# A minibinder for an archaeal 3,4-dihydroxy-2-butanone 4-phosphate synthase

The target was 3,4-dihydroxy-2-butanone 4-phosphate synthase from Archaea.

Target sequence: MGGSCDVDAKLTDGLSAACEALRTGEPLLLYDAPGREGETDIIFAAQHATPDRVRLLRQRGGGLVFIAVVYSAAQRLGLPFMDAVLNSAAADYPALAGLKAHDLPYDSRSSFSLWLNARDTYTGITDRDRARTVSAFSELVAAELEPDAARLLLGEQFRSPGHVPVCVAHPDGLVGRQGHTELMVALVAMAGLPPVALGCEMLADDGGRLPPEAAVAWAKAGGHPFLEGHEIVAAWVASA

Starting binder sequence: SEEQAEYDRAVIAMLEMYLKDDEIMLEEKKRARLGLPPKYGAPGESKLTEEELEAIIEIYRKALEPLYAK

Computed backbone of the complex, before any changes:
Amino acid sequence: MGGSCDVDAKLTDGLSAACEALRTGEPLLLYDAPGREGETDIIFAAQHATPDRVRLLRQRGGGLVFIAVVYSAAQRLGLPFMDAVLNSAAADYPALAGLKAHDLPYDSRSSFSLWLNARDTYTGITDRDRARTVSAFSELVAAELEPDAARLLLGEQFRSPGHVPVCVAHPDGLVGRQGHTELMVALVAMAGLPPVALGCEMLADDGGRLPPEAAVAWAKAGGHPFLEGHEIVAAWVASA
Amino acid sequence: SEEQAEYDRAVIAMLEMYLKDDEIMLEEKKRARLGLPPKYGAPGESKLTEEELEAIIEIYRKALEPLYAK
């Protein structure tokens, strides 16, 4: 089956390895860009979420364990951007109007949507429960249901707030924003998988982000691919 | 359509941004290799090689050509 990765032969070896890691449930590291957040995330395709993989994210990433999903899927499910929810509620809760994230130092806006727990979890925070929430969400997206059915099943299978944040890619994908959310879901889609990723930021013991040289060293030691956002954008335009 | 034209303009803007960034990074990597001081003060954290950057730059240029022709 000619996958989106057939174009990898025109691009870096890292892209081909990253697509293979996604398909086989192995981790890969994604560094967005020096001029953006300058952060490295460990990512998996969300369909491969397991407790051991969530534990790896918790122990080696240390950041937020989150879902990234394409806009069209979020729209089908009725998942809003969180700032739209806050704007909508500000008439009843005026303090929310003052909380708008219009002053982000690295981007024009946030990709955050709602936090979810799958209803068949207990506390929602454990490696087992978060893995179940992520994998259940990926299954729902992969079903490609009509909006009414998708929204009913979302409510039947999940509750909010929860312990797994959902980040929604820009409506225009990579064209509209080149953050980790957009890069992750574009890469997963190029690998031929349901366009949902599981990710976590890599943090350093000094309280800051893990420097990319340290992230590369970790990837080499574990035999994991390391990919920069510039490579993903190049592959995306070459496949068009 | 107006929507398609707006989309094409956004694609051009994105590709021009990446092209400029990668050209700057390529120049800084070449300057470092030659022992010259940095010119732009680029972040310097990319792990792509000069050859990889050159290949990526060419991909961006080829993608821009048909968009400029419109």

All structures and changes in binding described here came from computation, and none was measured.

Design 1. The starting binder served as the parent sequence for two swaps, Tyr18Phe in the first helix and Ile56Leu in the second. Tyr18 had rested against the target's Gln178, His230 and Val233, and Ile56 against its Glu231 and Ala234. The modelled interface was essentially unchanged, and neither swap was kept. Phe18 reached the same residues as the tyrosine, which suggested that the ring mattered more than its hydroxyl. Leu56 stayed beside Glu231 but exchanged Ala234 for His230.

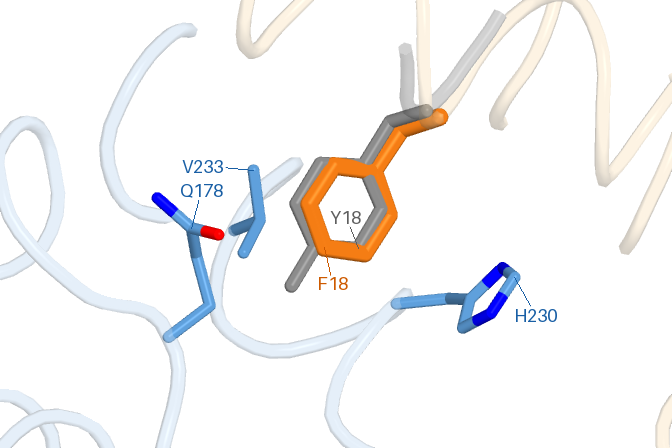
Tyr18Phe beside Gln178, His230 and Val233, with the old side chain in gray, the new one in orange and the target's residues in blue. The close-ups each come from a single predicted structure, whose polar contacts are dashed; the text goes by what most predictions agree on, which may be fewer bonds.

Design 2. Tyr60Met replaced a residue of the second helix that had touched the target's Val233 and Ala234 and formed a hydrogen bond to the backbone of His230. The modelled interface improved, and this design became the parent sequence. Met60 gave up the hydrogen bond but kept both nonpolar contacts, while the binder's Leu48 gained contact with the target's Thr12 and His230. A flexible, nonpolar chain may have fitted against the target helix more easily than a rigid ring.

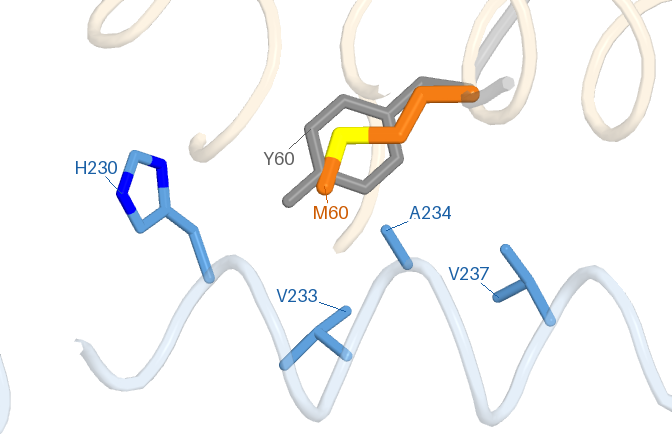
Tyr60Met with the target's His230, Val233, Ala234 and Val237.

Design 3. Leu48Arg, in the loop between the binder's helices, was combined with Ala63Leu in the second helix. Leu48 had lain against the target's Thr12, His230 and Glu231, and Ala63 against Val237. Together the swaps made the modelled interface deteriorate, and both were dropped. Arg48 formed salt bridges with Glu228 and Glu231, and Leu63 spread over Ala234, Val237 and Ala238. However, the binder shifted on the target, and its Lys47 lost a backbone hydrogen bond to Glu228. The larger side chains may have won their new contacts at the expense of the overall fit.

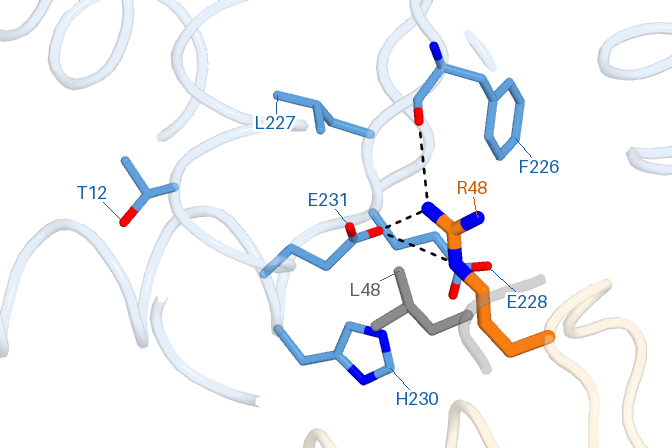
Leu48Arg among the target's Thr12, Glu228, His230 and Glu231.

Design 4. The swaps were Lys47Arg in the loop and Ile59Met in the second helix. Lys47 had touched the target's Val216 and Phe226 while bonding to Glu228 through the backbone, and Ile59 had sat among Leu11, Ala234 and Ala238. The modelled interface deteriorated sharply, so the parent sequence stood. Arg47 retained the backbone hydrogen bond but left Val216 and Phe226, and Met59 no longer reached Leu11. Each swap was chemically conservative, yet each gave up nonpolar contact, and either could have caused the decline.

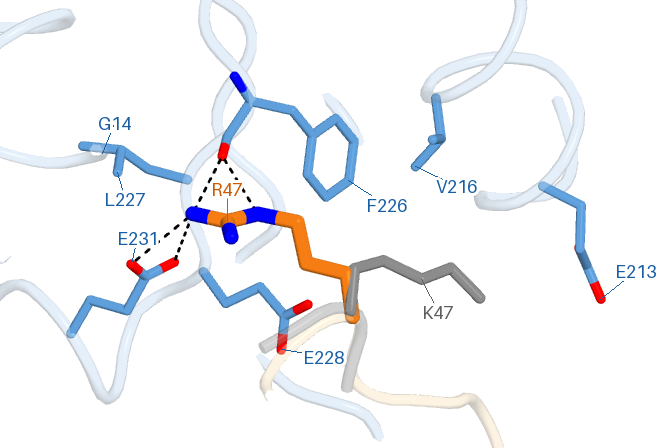
Lys47Arg near the target's Val216, Phe226 and Glu228.

Design 5. Ile59Tyr was made alone, at the binder position that met the target's Leu11, Ala234 and Ala238. A large deterioration of the modelled interface followed, and the isoleucine was retained. Tyr59 still touched Leu11 and Ala238 but lost Ala234. This nonpolar patch probably suited a compact, branched side chain better than a long, flat ring with a polar tip.

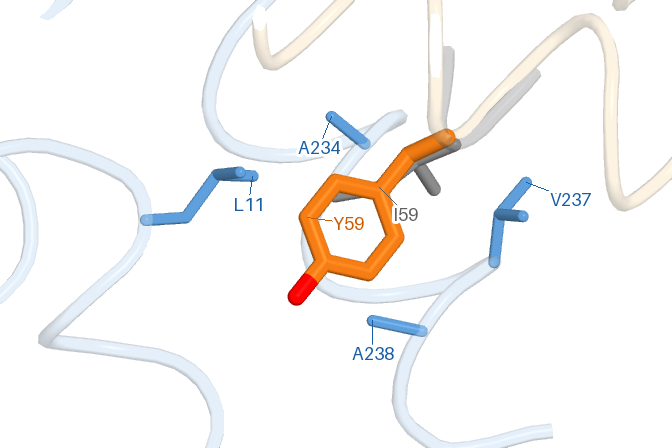
Ile59Tyr against the target's Leu11, Ala234, Val237 and Ala238.

Design 6. Ser46Glu in the loop accompanied Met60Gln in the second helix. Ser46 had been hydrogen-bonded to the target's Glu228, and Met60 had covered Val233 and Ala234. With this pair the modelled interface deteriorated severely, and neither swap went forward. Glu46 put a negative charge next to Glu228 in place of the hydrogen bond, and the polar Gln60 found no stable partner on the target. Both charge repulsion and the loss of nonpolar contact were plausible causes.

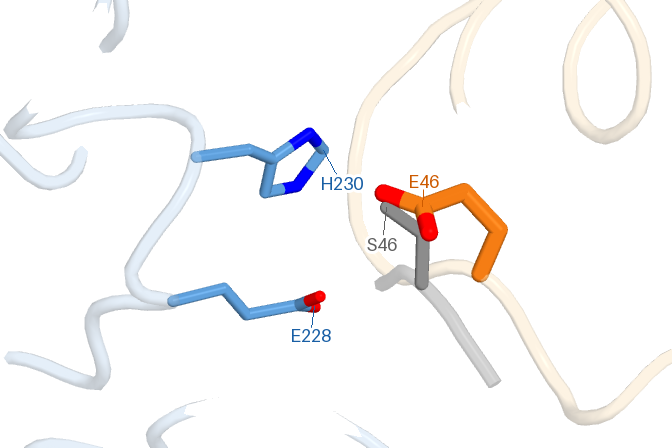
Ser46Glu beside the target's Glu228 and His230.

Design 7. Ser46Pro changed only the loop serine that bonded to the target's Glu228. The modelled interface deteriorated greatly, leaving the parent sequence in place. Pro46 touched a broad patch made of Tyr31, Pro212, Val216, Phe226 and Glu228, but the hydrogen bond was gone. The binder's Lys47 also lost Val216, and its Leu48 lost Thr12. Proline cannot donate a hydrogen bond and restricts the backbone, so it probably both removed an anchor and reshaped the loop.

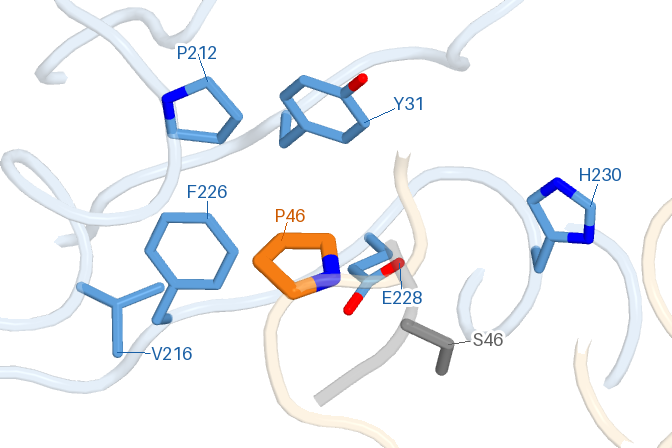
Ser46Pro with the target's Tyr31, Pro212, Val216, Phe226 and Glu228.

Design 8. Asp22Leu in the first helix was paired with Ile56Leu in the second. Asp22 had rested on the target's His230 and formed a hydrogen bond to it, while Ile56 had touched Glu231 and Ala234. The result was a deterioration of the modelled interface, and the pair was discarded. Leu22 stayed against His230 without the hydrogen bond, and Leu56 added His230 to the isoleucine's contacts. Since Ile56Leu had been part of a neutral pair in design 1, the lost bond was the likelier cause, although that comparison involved a different parent sequence.

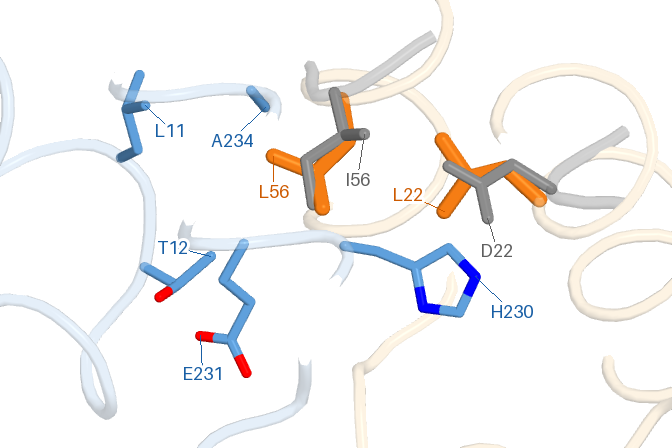
Ile56Leu and Asp22Leu around the target's His230, Glu231 and Ala234.

Design 9. Glu45Arg in the loop was tried together with Ile56Leu. Glu45 had lain close to the like-charged Glu213 of the target, and Ile56 against Glu231 and Ala234. The modelled interface deteriorated, and the parent sequence was retained. Reversing the charge brought no salt bridge, as Arg45 merely grazed Pro34 and Glu228. Leu56 extended its reach to Leu11 and His230, but the binder's Met60 came away from Val233 and Ala234. That loss may have outweighed the gains, though it could not be assigned to either swap.

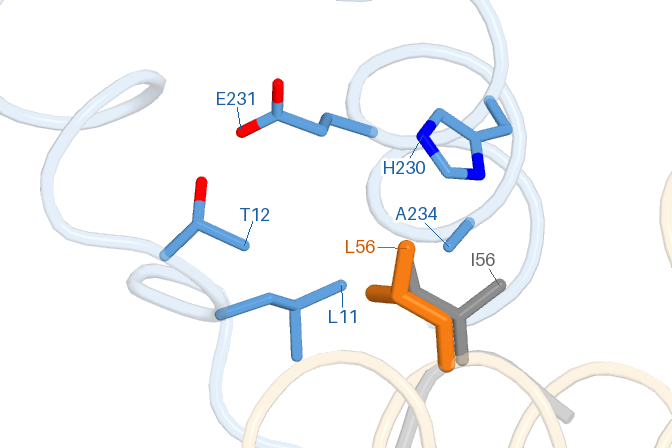
Ile56Leu among the target's Leu11, His230, Glu231 and Ala234.

Design 10. Tyr7Ile altered a residue near the start of the first helix, whose ring had leaned on the target's Val175. Here the modelled interface deteriorated steeply, and the swap was not kept. Ile7 made no lasting contact with the target. Farther away, the binder's Met14 lost Val233, and its Leu48 lost Thr12 and His230. Isoleucine was probably too short to reach Val175, and losing that support may have unsettled the rest of the binder.

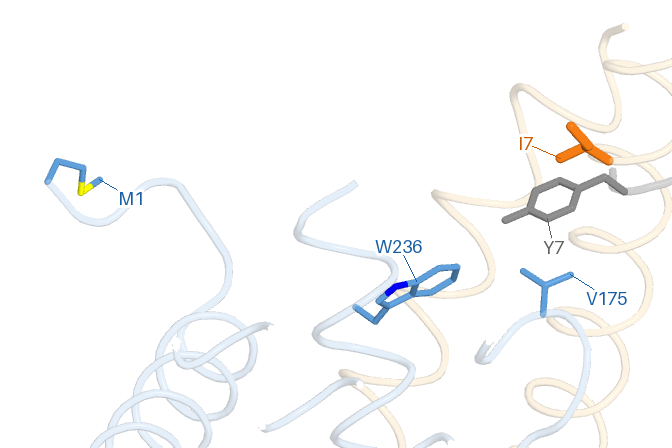
Tyr7Ile near the target's Val175 and Trp236.

Design 11. Leu48Glu replaced the loop leucine that had nestled against the target's Thr12, His230 and Glu231. The swap caused the modelled interface to deteriorate and was abandoned. Glu48 formed a hydrogen bond to His230 but sat close to the acidic Glu228 and Glu231, and the binder's Ser46 lost its bond to Glu228. Repulsion was a likely contributor. Because the positive Arg48 had also appeared in a poorer design, the position seemed better suited to an uncharged side chain.

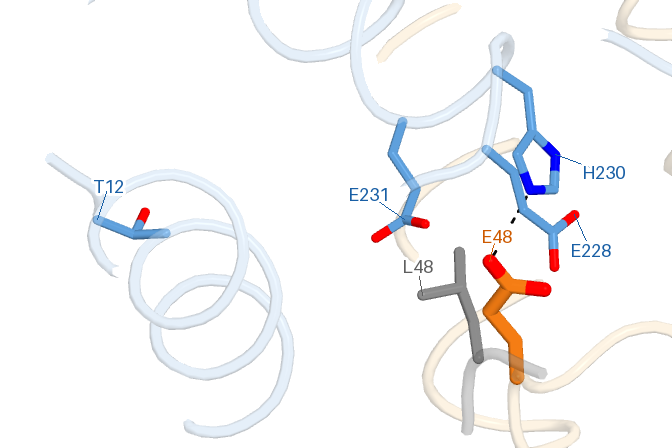
Leu48Glu with the target's Thr12, Glu228, His230 and Glu231.

Design 12. Ala10Lys in the first helix was combined with Pro43Arg in the loop. Ala10 had only brushed the target's Val175, and Pro43 had no persistent contact in the parent sequence. An improvement in the modelled interface followed, and both swaps entered the new parent sequence. Lys10 formed a salt bridge with Asp172, while Arg43 made only glancing contact with Pro34. The salt bridge was the more evident explanation, since it engaged an acidic group without displacing a substantial contact, but neither swap was tested alone.

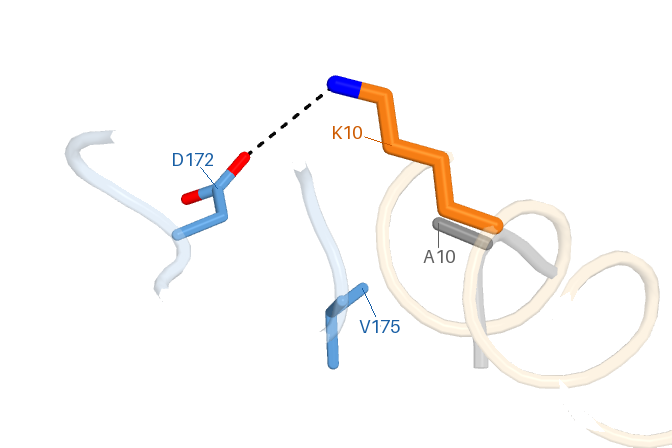
Ala10Lys beside the target's Asp172 and Val175.

Design 13. The swaps were Ser46His in the loop and Glu52Thr in the second helix. Ser46 had bonded to the target's Glu228. Glu52 had touched Thr12 and formed a hydrogen bond to the backbone of Asp13, despite lying near that residue's negative charge. The modelled interface deteriorated, and neither swap was adopted. His46 preserved the bond to Glu228 and added contacts with Pro34 and His230. Thr52, however, left Thr12 and Asp13 for Glu231, and the binder's Leu48 also lost Thr12. A looser hold on this part of the target may have been responsible.

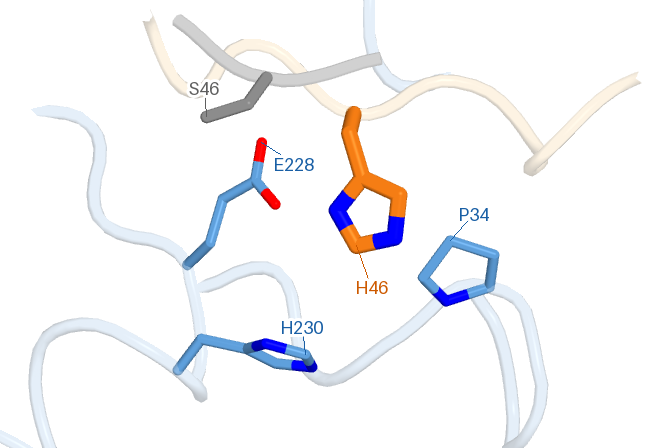
Ser46His among the target's Pro34, Glu228 and His230.

Design 14. Glu52Asn and Met60Thr both fell in the second helix. Glu52 had engaged the target's Thr12 and the backbone of Asp13, and Met60 had rested on Ala234. The deterioration of the modelled interface was large, and the parent sequence stayed as it was. Asn52 kept Thr12 and removed the like-charge pairing, but lost the backbone hydrogen bond. Thr60 had no steady hold on the target. Both side chains were probably too short, and both residue types also tend to favor helices less than those they replaced.

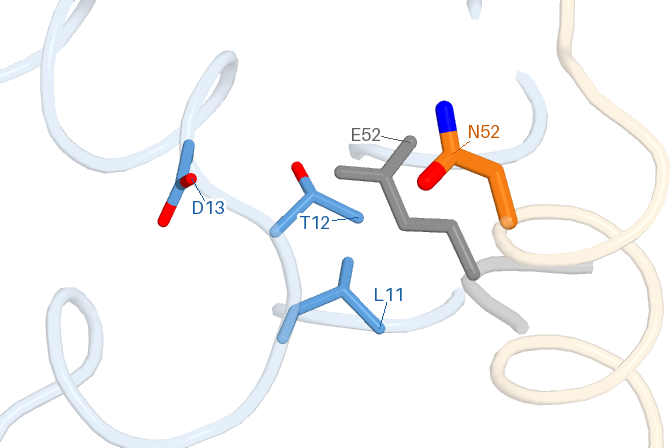
Glu52Asn near the target's Leu11, Thr12 and Asp13.

Design 15. Val11Lys in the first helix was made with Gly44Tyr in the loop. Val11 had touched the target's Val175, whereas Gly44 had no regular contact. With these swaps the modelled interface improved, and both were carried into the parent sequence. Lys11 maintained the contact with Val175, presumably through its hydrocarbon stem. Tyr44 settled against Pro34, as did the binder's Met25 and Arg43, and its Met14 gained Val175. Aromatic rings often pair well with proline, so covering Pro34 may have helped, though the two swaps could not be judged separately.

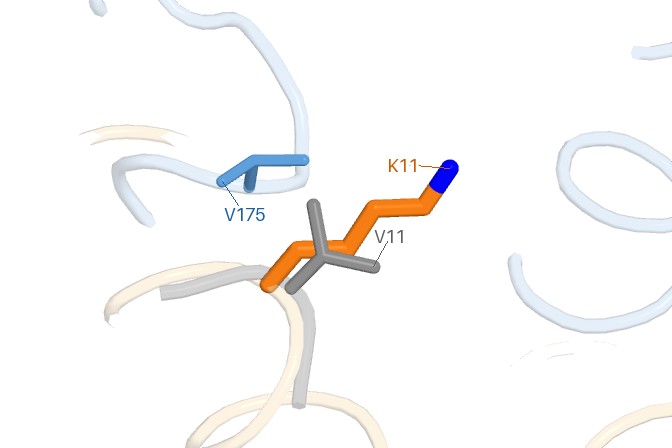
Val11Lys beside the target's Val175.

Design 16. Ile59Val and Met60His changed adjacent residues of the second helix. Ile59 had touched the target's Leu11, Ala234, Val237 and Ala238, and Met60 its Val233 and Ala234. The modelled interface deteriorated, and both swaps were set aside. Val59 kept the same partners with a smaller side chain, while His60 lost Val233. The binder's Met25 and Tyr44 also came away from Pro34. Thinner nonpolar coverage of the target helix was a plausible reason.

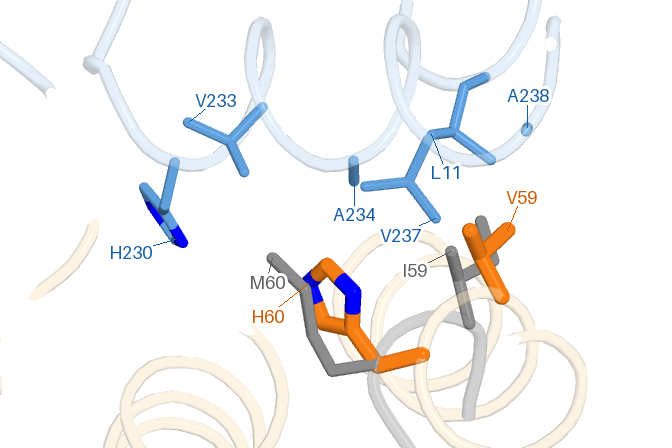
Ile59Val and Met60His against the target's Leu11, Val233, Ala234, Val237 and Ala238.

Design 15 was the best overall, carrying Ala10Lys, Val11Lys, Pro43Arg, Gly44Tyr and Tyr60Met. Its modelled interface was greatly improved over that of the starting binder and was predicted with confidence.

Final binder sequence: SEEQAEYDRKKIAMLEMYLKDDEIMLEEKKRARLGLPPKYGARYESKLTEEELEAIIEIMRKALEPLYAK

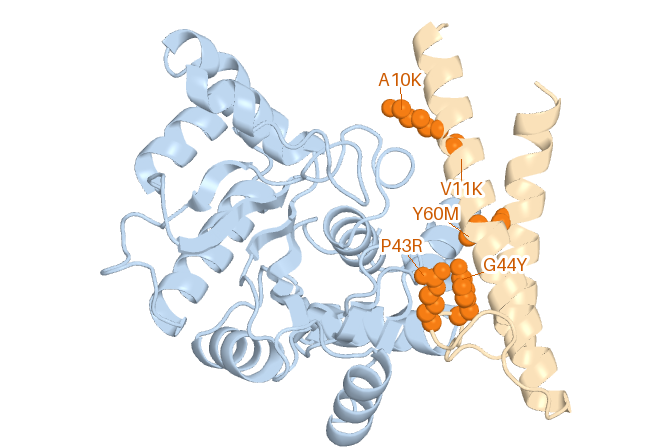
The final complex, with the target in pale blue, the binder in pale orange and the side chains that differ from the start as orange spheres.

The predictions favored a binder whose second helix covered the target's Leu11, Val233, Ala234, Val237 and Ala238 with well-fitted nonpolar side chains, namely a branched isoleucine at position 59 and a flexible methionine at 60. On the first helix, they favored the long reach of Tyr7 toward the target's Val175 and retained a ring at 18 against Gln178, His230 and Val233. In the loop, they preferred an uncharged Leu48 and kept Lys47 against the target's Val216 and Phe226.

The favored polar contacts joined the binder's Ser46 and Lys47 to the target's Glu228, its Asp22 to His230, and its Glu52 to the backbone of Asp13. Improvements also came where little-used positions gained partners, with Lys10 reaching the target's Asp172 and Tyr44 covering Pro34, although each arrived with a second swap. The predictions argued against acidic side chains beside the target's Glu228 and Glu231, and against proline at binder position 46, tyrosine at 59 or polar residues at 60. Added contacts seldom compensated for giving up an established hydrogen bond or a close nonpolar fit.